The target was a protein from a Poribacteria bacterium, annotated as an Rpn family recombination-promoting nuclease/putative transposase, and the sequence used may be just one domain of it. Its site was mostly helical, a hydrophobic patch bordered by polar and charged side chains.

Target sequence: MANFDTASKKTAEISPKDFVDLCFGFETIDITDIELIQPEQPTVDMRQADVVITAEIGGRQVIVHFEFQTTDSSETDMPLRMAGYIIRLIETYGLEVYSNVIYLRPDAGRRDPGQFVQDIAEHEVLTRYKVFRLIEMDGQSILEAKPMGLLPFTPLMKRPIDIGAEAWLRRCVQTADSMNVENKTTYLGTLAVLGSLVYESEMILNVISEETMERSSIAEHFAAEALQQGIEQGIEQGIEQGIEQGIEQGARERALKDILEVLTLRLKPYAATIFKPTLETIADLDRLAQLHRAAILAETLDDFAQALTENGN

Starting design, a 63-residue helical minibinder: SRERHHRRIHRIAMELLRKPNITPKQRNMVNFLYFMGSPDAFDDDQLMDFAEEQLRKIRKKLQ

Predicted structure:
Amino acid sequence: MANFDTASKKTAEISPKDFVDLCFGFETIDITDIELIQPEQPTVDMRQADVVITAEIGGRQVIVHFEFQTTDSSETDMPLRMAGYIIRLIETYGLEVYSNVIYLRPDAGRRDPGQFVQDIAEHEVLTRYKVFRLIEMDGQSILEAKPMGLLPFTPLMKRPIDIGAEAWLRRCVQTADSMNVENKTTYLGTLAVLGSLVYESEMILNVISEETMERSSIAEHFAAEALQQGIEQGIEQGIEQGIEQGIEQGARERALKDILEVLTLRLKPYAATIFKPTLETIADLDRLAQLHRAAILAETLDDFAQALTENGN
Amino acid sequence: SRERHHRRIHRIAMELLRKPNITPKQRNMVNFLYFMGSPDAFDDDQLMDFAEEQLRKIRKKLQ
């Protein structure tokens, strides 16, 4: 199965504050100067930790650390691994360290004691960390609090006893869709990837499609009407001009229509509106044919825009 | 390899959008997956892998 730790780590970039709040049980604590530490920091050991956050609590700077586990580790005992992170972080920063592990799958972390203990005669080692199993968290309470960094995990949390999987997913998607995030598609995509650990991907995608379709349907309707009007006008103009010498102009209008149709089908309806004025300045039929192939092959709006700005190659 | 990955996502998405039996819900889903796998949207191999996998599943259902 895919490694889900990269998607999970990126949620901390959205709101490290929400992870700090989770670590301290969402208690009313005066926590300031919260900063996510990037993996490329000078310390080599930092590249192995999933999330490291600095914060100030009561005038003292502390480290808040998270590890994400999709399943139980088969390579290294989790308590020993966490002890290693804790000690390296303490040594590196010389600060109090609050370490946590989040288990994603419902069957993971059942036997994680949240501590590493070695007690050999007069030589003792004890490290403790918090264990969060998403399936044990009250998902409805999290949805109501709307912590931007935790909402993508809510499909994996405990749902209310009186609703089914689809209804729960709909609540999660509706709440996530309501958030003012910079990139909604990435946000909902992260929720979909994480939710697929427990739910069928088709169910999640159906819910996302239904909850976002109203916006898309309106845009598709306007695009279809604009395209139909352009086709009708082009046919009328071609017939009138074709009576005399309209074959070349009709071919140009058809080529333009074909390019705009591909852009509309593959990209958002407004993409054709963006490029139409520039395409209308092109008289060379061979160039339009090249652009038609470019529209079919383009992976992004930028790919087509680049093809459009190149001289008549 | 990310460019090749995006090209695969693009080709599958365009194939699906042309199918006469695609429903409006499926069309919106294909568009969502296409933008999720787009370099303009994000730069995340896990999201791109998920998008391609789901597009291939939709393709099987429509064939």

All structures and changes in binding described here were computed by a model, and none was measured at the bench. Each mutant was made from the best design so far, called the incumbent, and mutated residues always belong to the binder.

The first mutation was Phe50 to Ile, in the binder's third helix, where the ring lay against target Ala192, Val193, Ser196 and Ser201. Predicted affinity fell sharply. The model could no longer place the binder with confidence, perhaps because a shorter, branched side chain could not cover the same surface.

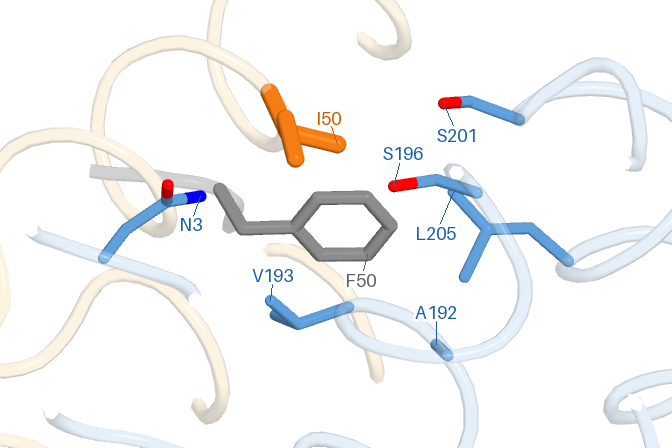
Phe50 to Ile, with the old side chain in gray, the new one in orange, and target residues including Ala192, Val193 and Ser201 in blue. Each close-up shows one of several predicted models, with close polar atoms joined by dashes; the discussion ignores those that don't recur across predictions.

Pro24 to Gly changed a second-helix residue that only grazed target Met213. The mutant scored below the incumbent, and its position on the target became uncertain. With so little contact at stake, the likelier cost was swapping a rigid backbone for a flexible one.

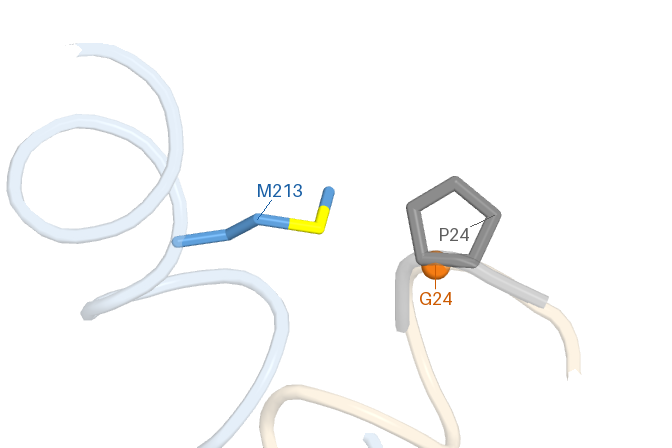
Pro24 to Gly beside target Met213, with the mutant laid onto the earlier pose.

Asn28 to Val, Tyr34 to His and Phe50 to Tyr came together. Asn28 had hydrogen-bonded to target Ser209 and Thr212, Tyr34 had brushed target Arg266, and Phe50 had covered the patch around target Val193. This mutant was far less likely to bind, by the model. No reliable pose emerged. Valine cannot make asparagine's side-chain hydrogen bonds, but any of the three mutations could have been responsible.

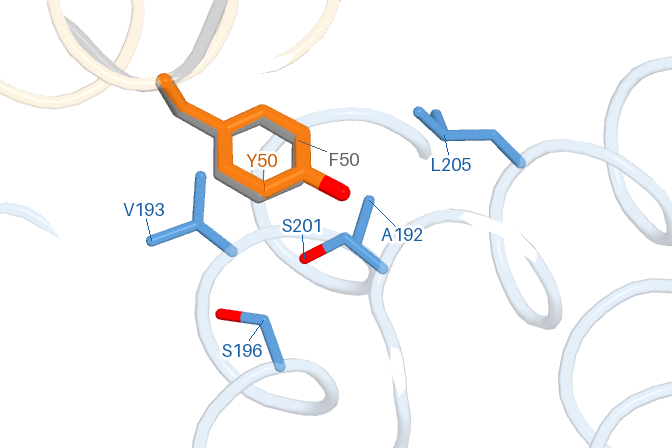
Phe50 to Tyr near target Ala192, Val193 and Ser196, with the mutant laid onto the earlier pose.

Phe32 to Tyr added a hydroxyl to a second-helix ring nestled among target Thr185, Leu188, Gly189, Leu205 and Ile208. It underperformed in silico and did not dock convincingly. This largely nonpolar pocket probably offered the hydroxyl little in return for shedding its water.

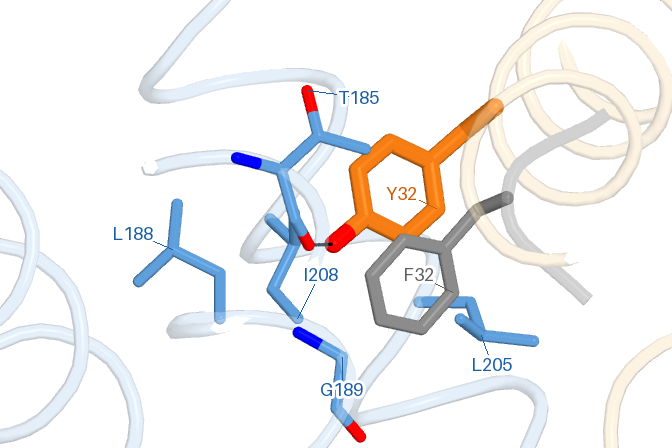
Phe32 to Tyr among target Thr185, Leu188, Gly189, Leu205 and Ile208.

In the first helix, Met14 to Arg replaced a side chain that rested on target Leu265. Predicted affinity rose, and the mutant became the incumbent. The binder shifted, bringing its Gln46 against target Val193, while Arg14 found no stable partner. The benefit may have come from the altered pose, since arginine's own contacts did not explain it.

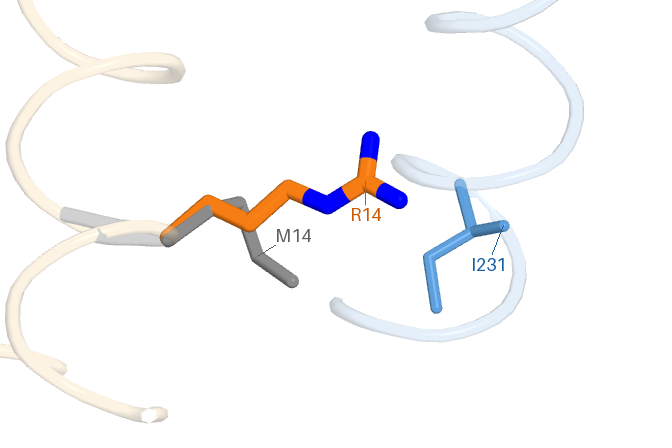
Met14 to Arg with target Ile231, the old binder laid onto the new pose.

Met36 to Leu altered a second-helix residue lying over target Gly189. The result was far inferior by the score. Leucine still touched that glycine, but binder Gln46 traded packing on target Val193 for target Asn3, and binder Phe42 lost a backbone hydrogen bond to target Lys10. Glycine lets helices approach closely, and a branched leucine may have fitted that space less well than a flexible methionine.

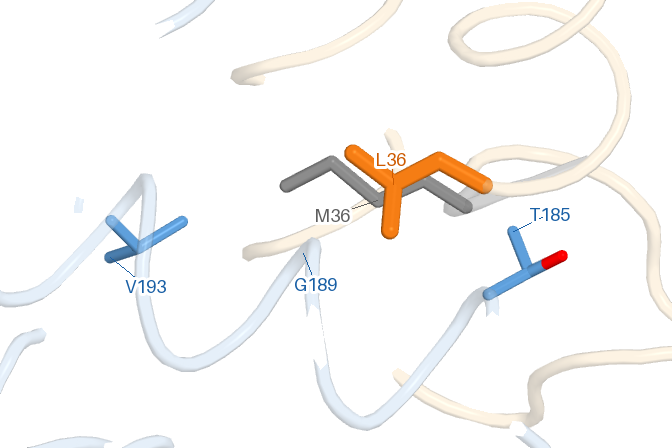
Met36 to Leu near target Thr185, Gly189 and Val193.

Lys61 to Asn, near the binder's C-terminus, changed the residue that formed a salt bridge with target Glu202. Predicted affinity was about level, and the incumbent stayed. The bridge disappeared, as did the hydrogen bond from binder Phe42, suggesting that neither mattered much. Charge pairs at an interface's edge often add little because water competes for them.

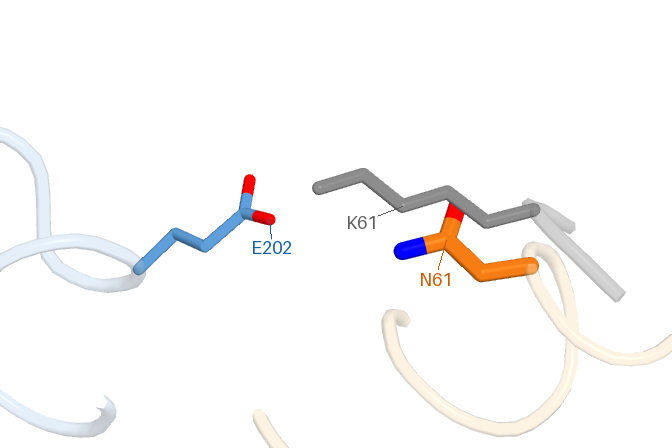
Lys61 to Asn beside target Glu202.

Phe35 to Met replaced a second-helix ring that leaned on target Ala223. The mutant scored about the same and was not kept. Methionine only skimmed target Thr185 and Ala223, and the binder's Phe42 bond was lost again, so the ring seemed to contribute little in this pose.

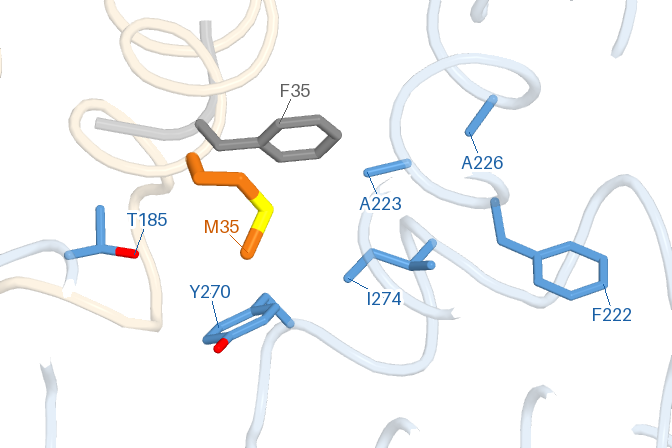
Phe35 to Met with target residues including Thr185, Phe222 and Ala223.

Another mutant combined Met29 to Gln, Gln46 to Asp and Leu47 to Glu. Met29 had packed against target Leu205, Asn206 and Ser209, Gln46 had hydrogen-bonded to the backbone of target Asn3 and Ala7, and Leu47 had lightly touched the surface around target Thr190. The combination scored far below the incumbent. Yet Asp46 kept the backbone bonds, Gln29 bonded to target Asn206, and Glu47 paired with target Lys10 and Thr190, although binder Phe32 lost contact with target Gly189. Burying polar groups may have cost more than the new bonds repaid, but no single mutation could be blamed.

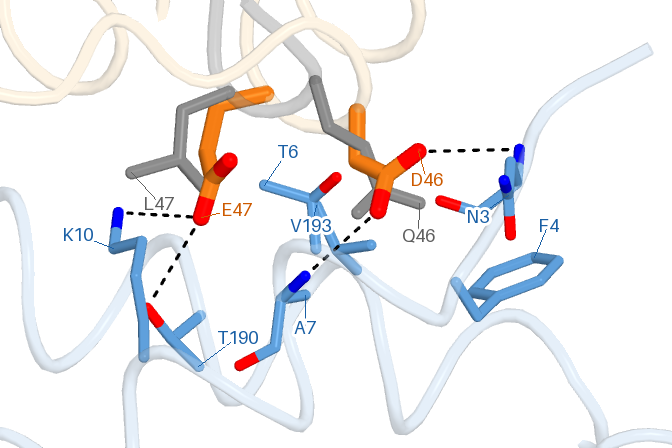
Gln46 to Asp and Leu47 to Glu, with target residues including Asn3, Ala7, Lys10 and Thr190.

Phe50 to Trp enlarged the ring that now sat on target Ala192, Val193, Ser201 and Leu205. Predicted affinity fell. Tryptophan kept those contacts, reached target Ser196 and hydrogen-bonded to target Ser201. In the binder's loop, Ala41 gained a backbone bond to target Thr186 while Phe42 lost its own. These contacts did not explain the decline.

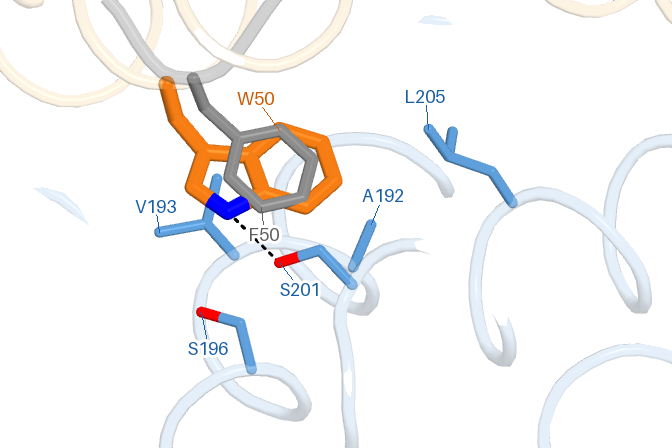
Phe50 to Trp among target Ala192, Val193, Ser196, Ser201 and Leu205.

Lys25 to Arg changed a second-helix residue that formed a salt bridge with target Glu210, touched target Met213 and hydrogen-bonded through its backbone to target Ser209. The mutant underperformed badly in silico. Arginine preserved everything but the Met213 contact, a small visible change for so large a drop.

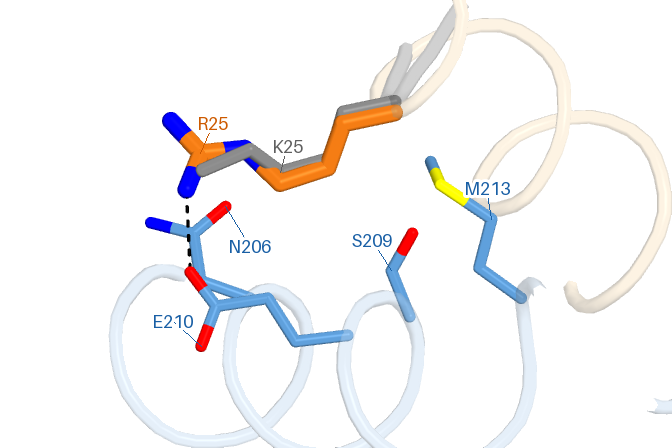
Lys25 to Arg near target Asn206, Ser209, Glu210 and Met213.

Arg14 to Lys, Asn28 to Ile and Leu47 to His were tried as a set. Arg14 had no lasting contact, Asn28 still bonded to target Ser209 and Thr212, and Leu47 sat loosely near target Gly189. By the model, binding became much less likely, and no dependable pose was found. Loss of the asparagine's hydrogen bonds was a plausible cause, though it could not be separated from the other changes.

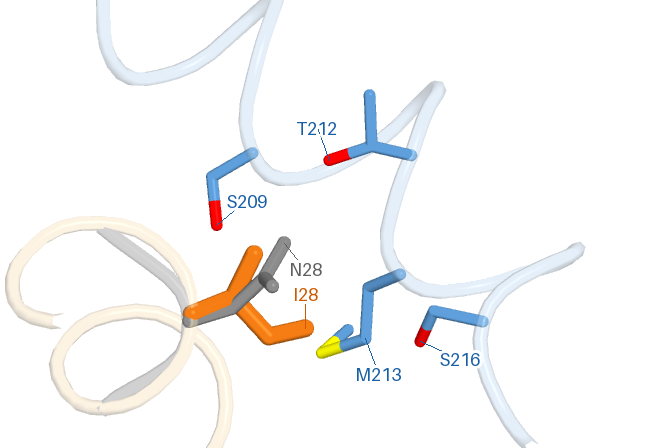
Asn28 to Ile near target Ser209, Thr212 and Met213, with the mutant laid onto the earlier pose.

Lys25 to Leu put a neutral side chain in place of the partner of target Glu210. Predicted affinity dropped steeply, and the model could not settle on a placement. The missing charge may have contributed, but arginine had kept it and also fared poorly, so lysine's shape probably mattered too.

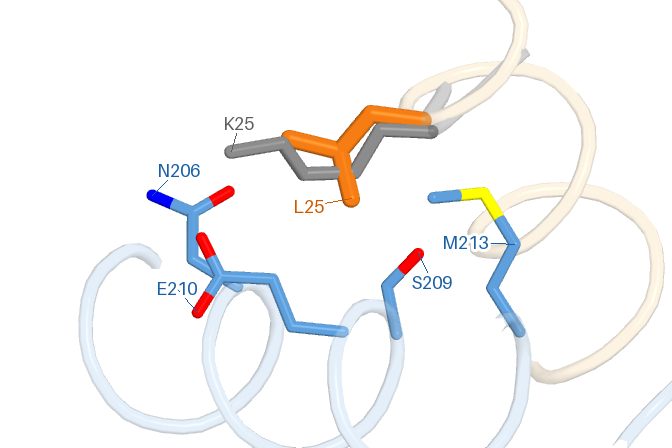
Lys25 to Leu near target Ser209, Glu210 and Met213, with the mutant laid onto the earlier pose.

Asn28 to Lys replaced the second-helix amide that bonded to target Ser209 and Thr212 and rested on target Met213. This mutant outperformed the incumbent in silico and took its place. Lys28 simply lay against Ser209, and binder Lys25 and Met29 let go of that serine as the pose shifted. The first helix gained contacts: His10 hydrogen-bonded to target Glu225, Arg14 met target Phe222, and Leu17 met target Ile218. Giving up the local hydrogen bonds apparently allowed a better fit elsewhere.

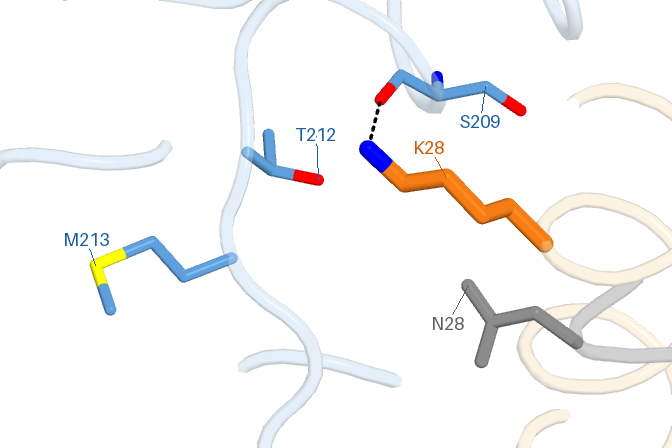
Asn28 to Lys beside target Ser209, Thr212 and Met213.

Asp44 to Ala, Phe50 to Trp and Ile58 to Met all lay in the third helix. Asp44 had touched target Lys10, Phe50 had covered its usual patch, and Ile58 had no consistent partner. The mutant was superior by the score, and all three mutations were carried forward. Trp50 added contact with target Leu205 and a hydrogen bond to target Ser196, while Ala44 and Met58 made no lasting contacts. Binder Asp43 took over against target Lys10, and binder Phe32 left target Gly189. Tryptophan alone had scored lower earlier, so the shifted pose or the accompanying mutations may have made the difference.

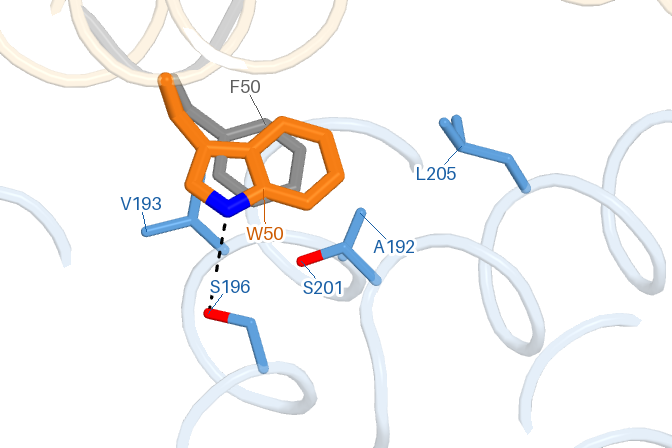
Phe50 to Trp in the triple mutant, with target Ala192, Val193, Ser196, Ser201 and Leu205.

Arg14 to Phe, Asn31 to Lys and Lys57 to Arg changed one residue in each helix. Arg14 had lain against target Phe222, Asn31 had hydrogen-bonded to the backbone of target Ser216 and Ile218, and Lys57 had just reached target Ser201. The mutant scored below the incumbent. Lys31 formed a salt bridge with target Glu214 but made neither backbone bond, Arg57 remained marginal, and the pose moved, stripping contacts from binder positions 10, 14 and 17. Those losses probably outweighed the new bridge, though the mutations were not tested separately.

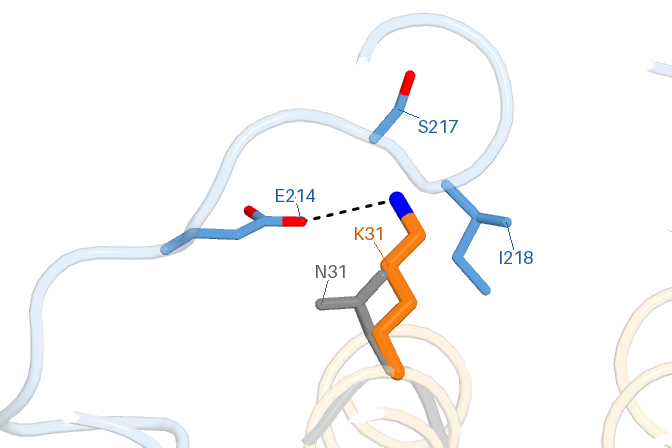
Asn31 to Lys near target Glu214, Ser217 and Ile218, with the old binder laid onto the new pose.

The best design overall carried Met14 to Arg, Asn28 to Lys, Asp44 to Ala, Phe50 to Trp and Ile58 to Met. It scored far above the start, and its interface was predicted with confidence.

Final sequence: SRERHHRRIHRIARELLRKPNITPKQRKMVNFLYFMGSPDAFDADQLMDWAEEQLRKMRKKLQ

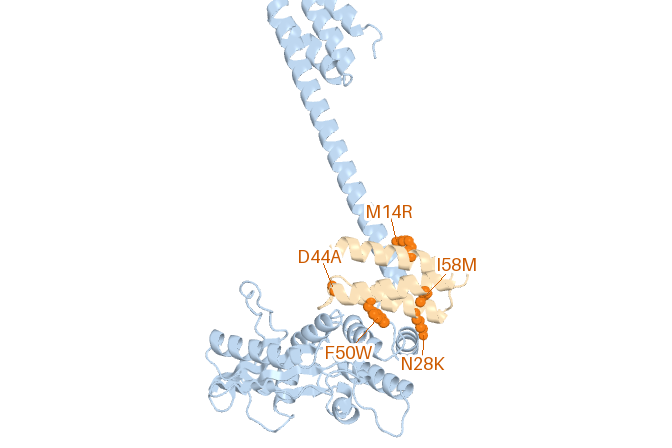
The whole final complex, with the target in pale blue, the binder in pale orange, and side chains that differ from the start as orange spheres.

Against this target, the predictions favored a hydrophobic center: binder Phe32 in the pocket lined by target Leu188, Leu205 and Ile208, an unbranched Met36 over target Gly189, and an aromatic ring at binder position 50 across target Ala192 and Val193. Phenylalanine served better there in the earlier pose, while tryptophan belonged to the best combination.

Around that center, they favored lysine at binder position 25, facing target Glu210, along with Lys28 and Arg14. In the best design, binder Asn31 and Gln46 hydrogen-bonded to the target's backbone, and binder His10, Arg14, Leu17, Tyr34 and Phe35 covered the surface around target Ile218 and Phe222. The salt bridge from binder Lys61 appeared dispensable.

The predictions argued against glycine at binder position 24, arginine or leucine at 25, tyrosine at 32, leucine at 36, isoleucine at 50, and making 29, 46 and 47 more polar all at once. Extra hydrogen bonds and salt bridges did not by themselves raise predicted affinity, which seemed to depend more on how the helices sat against the target as a whole.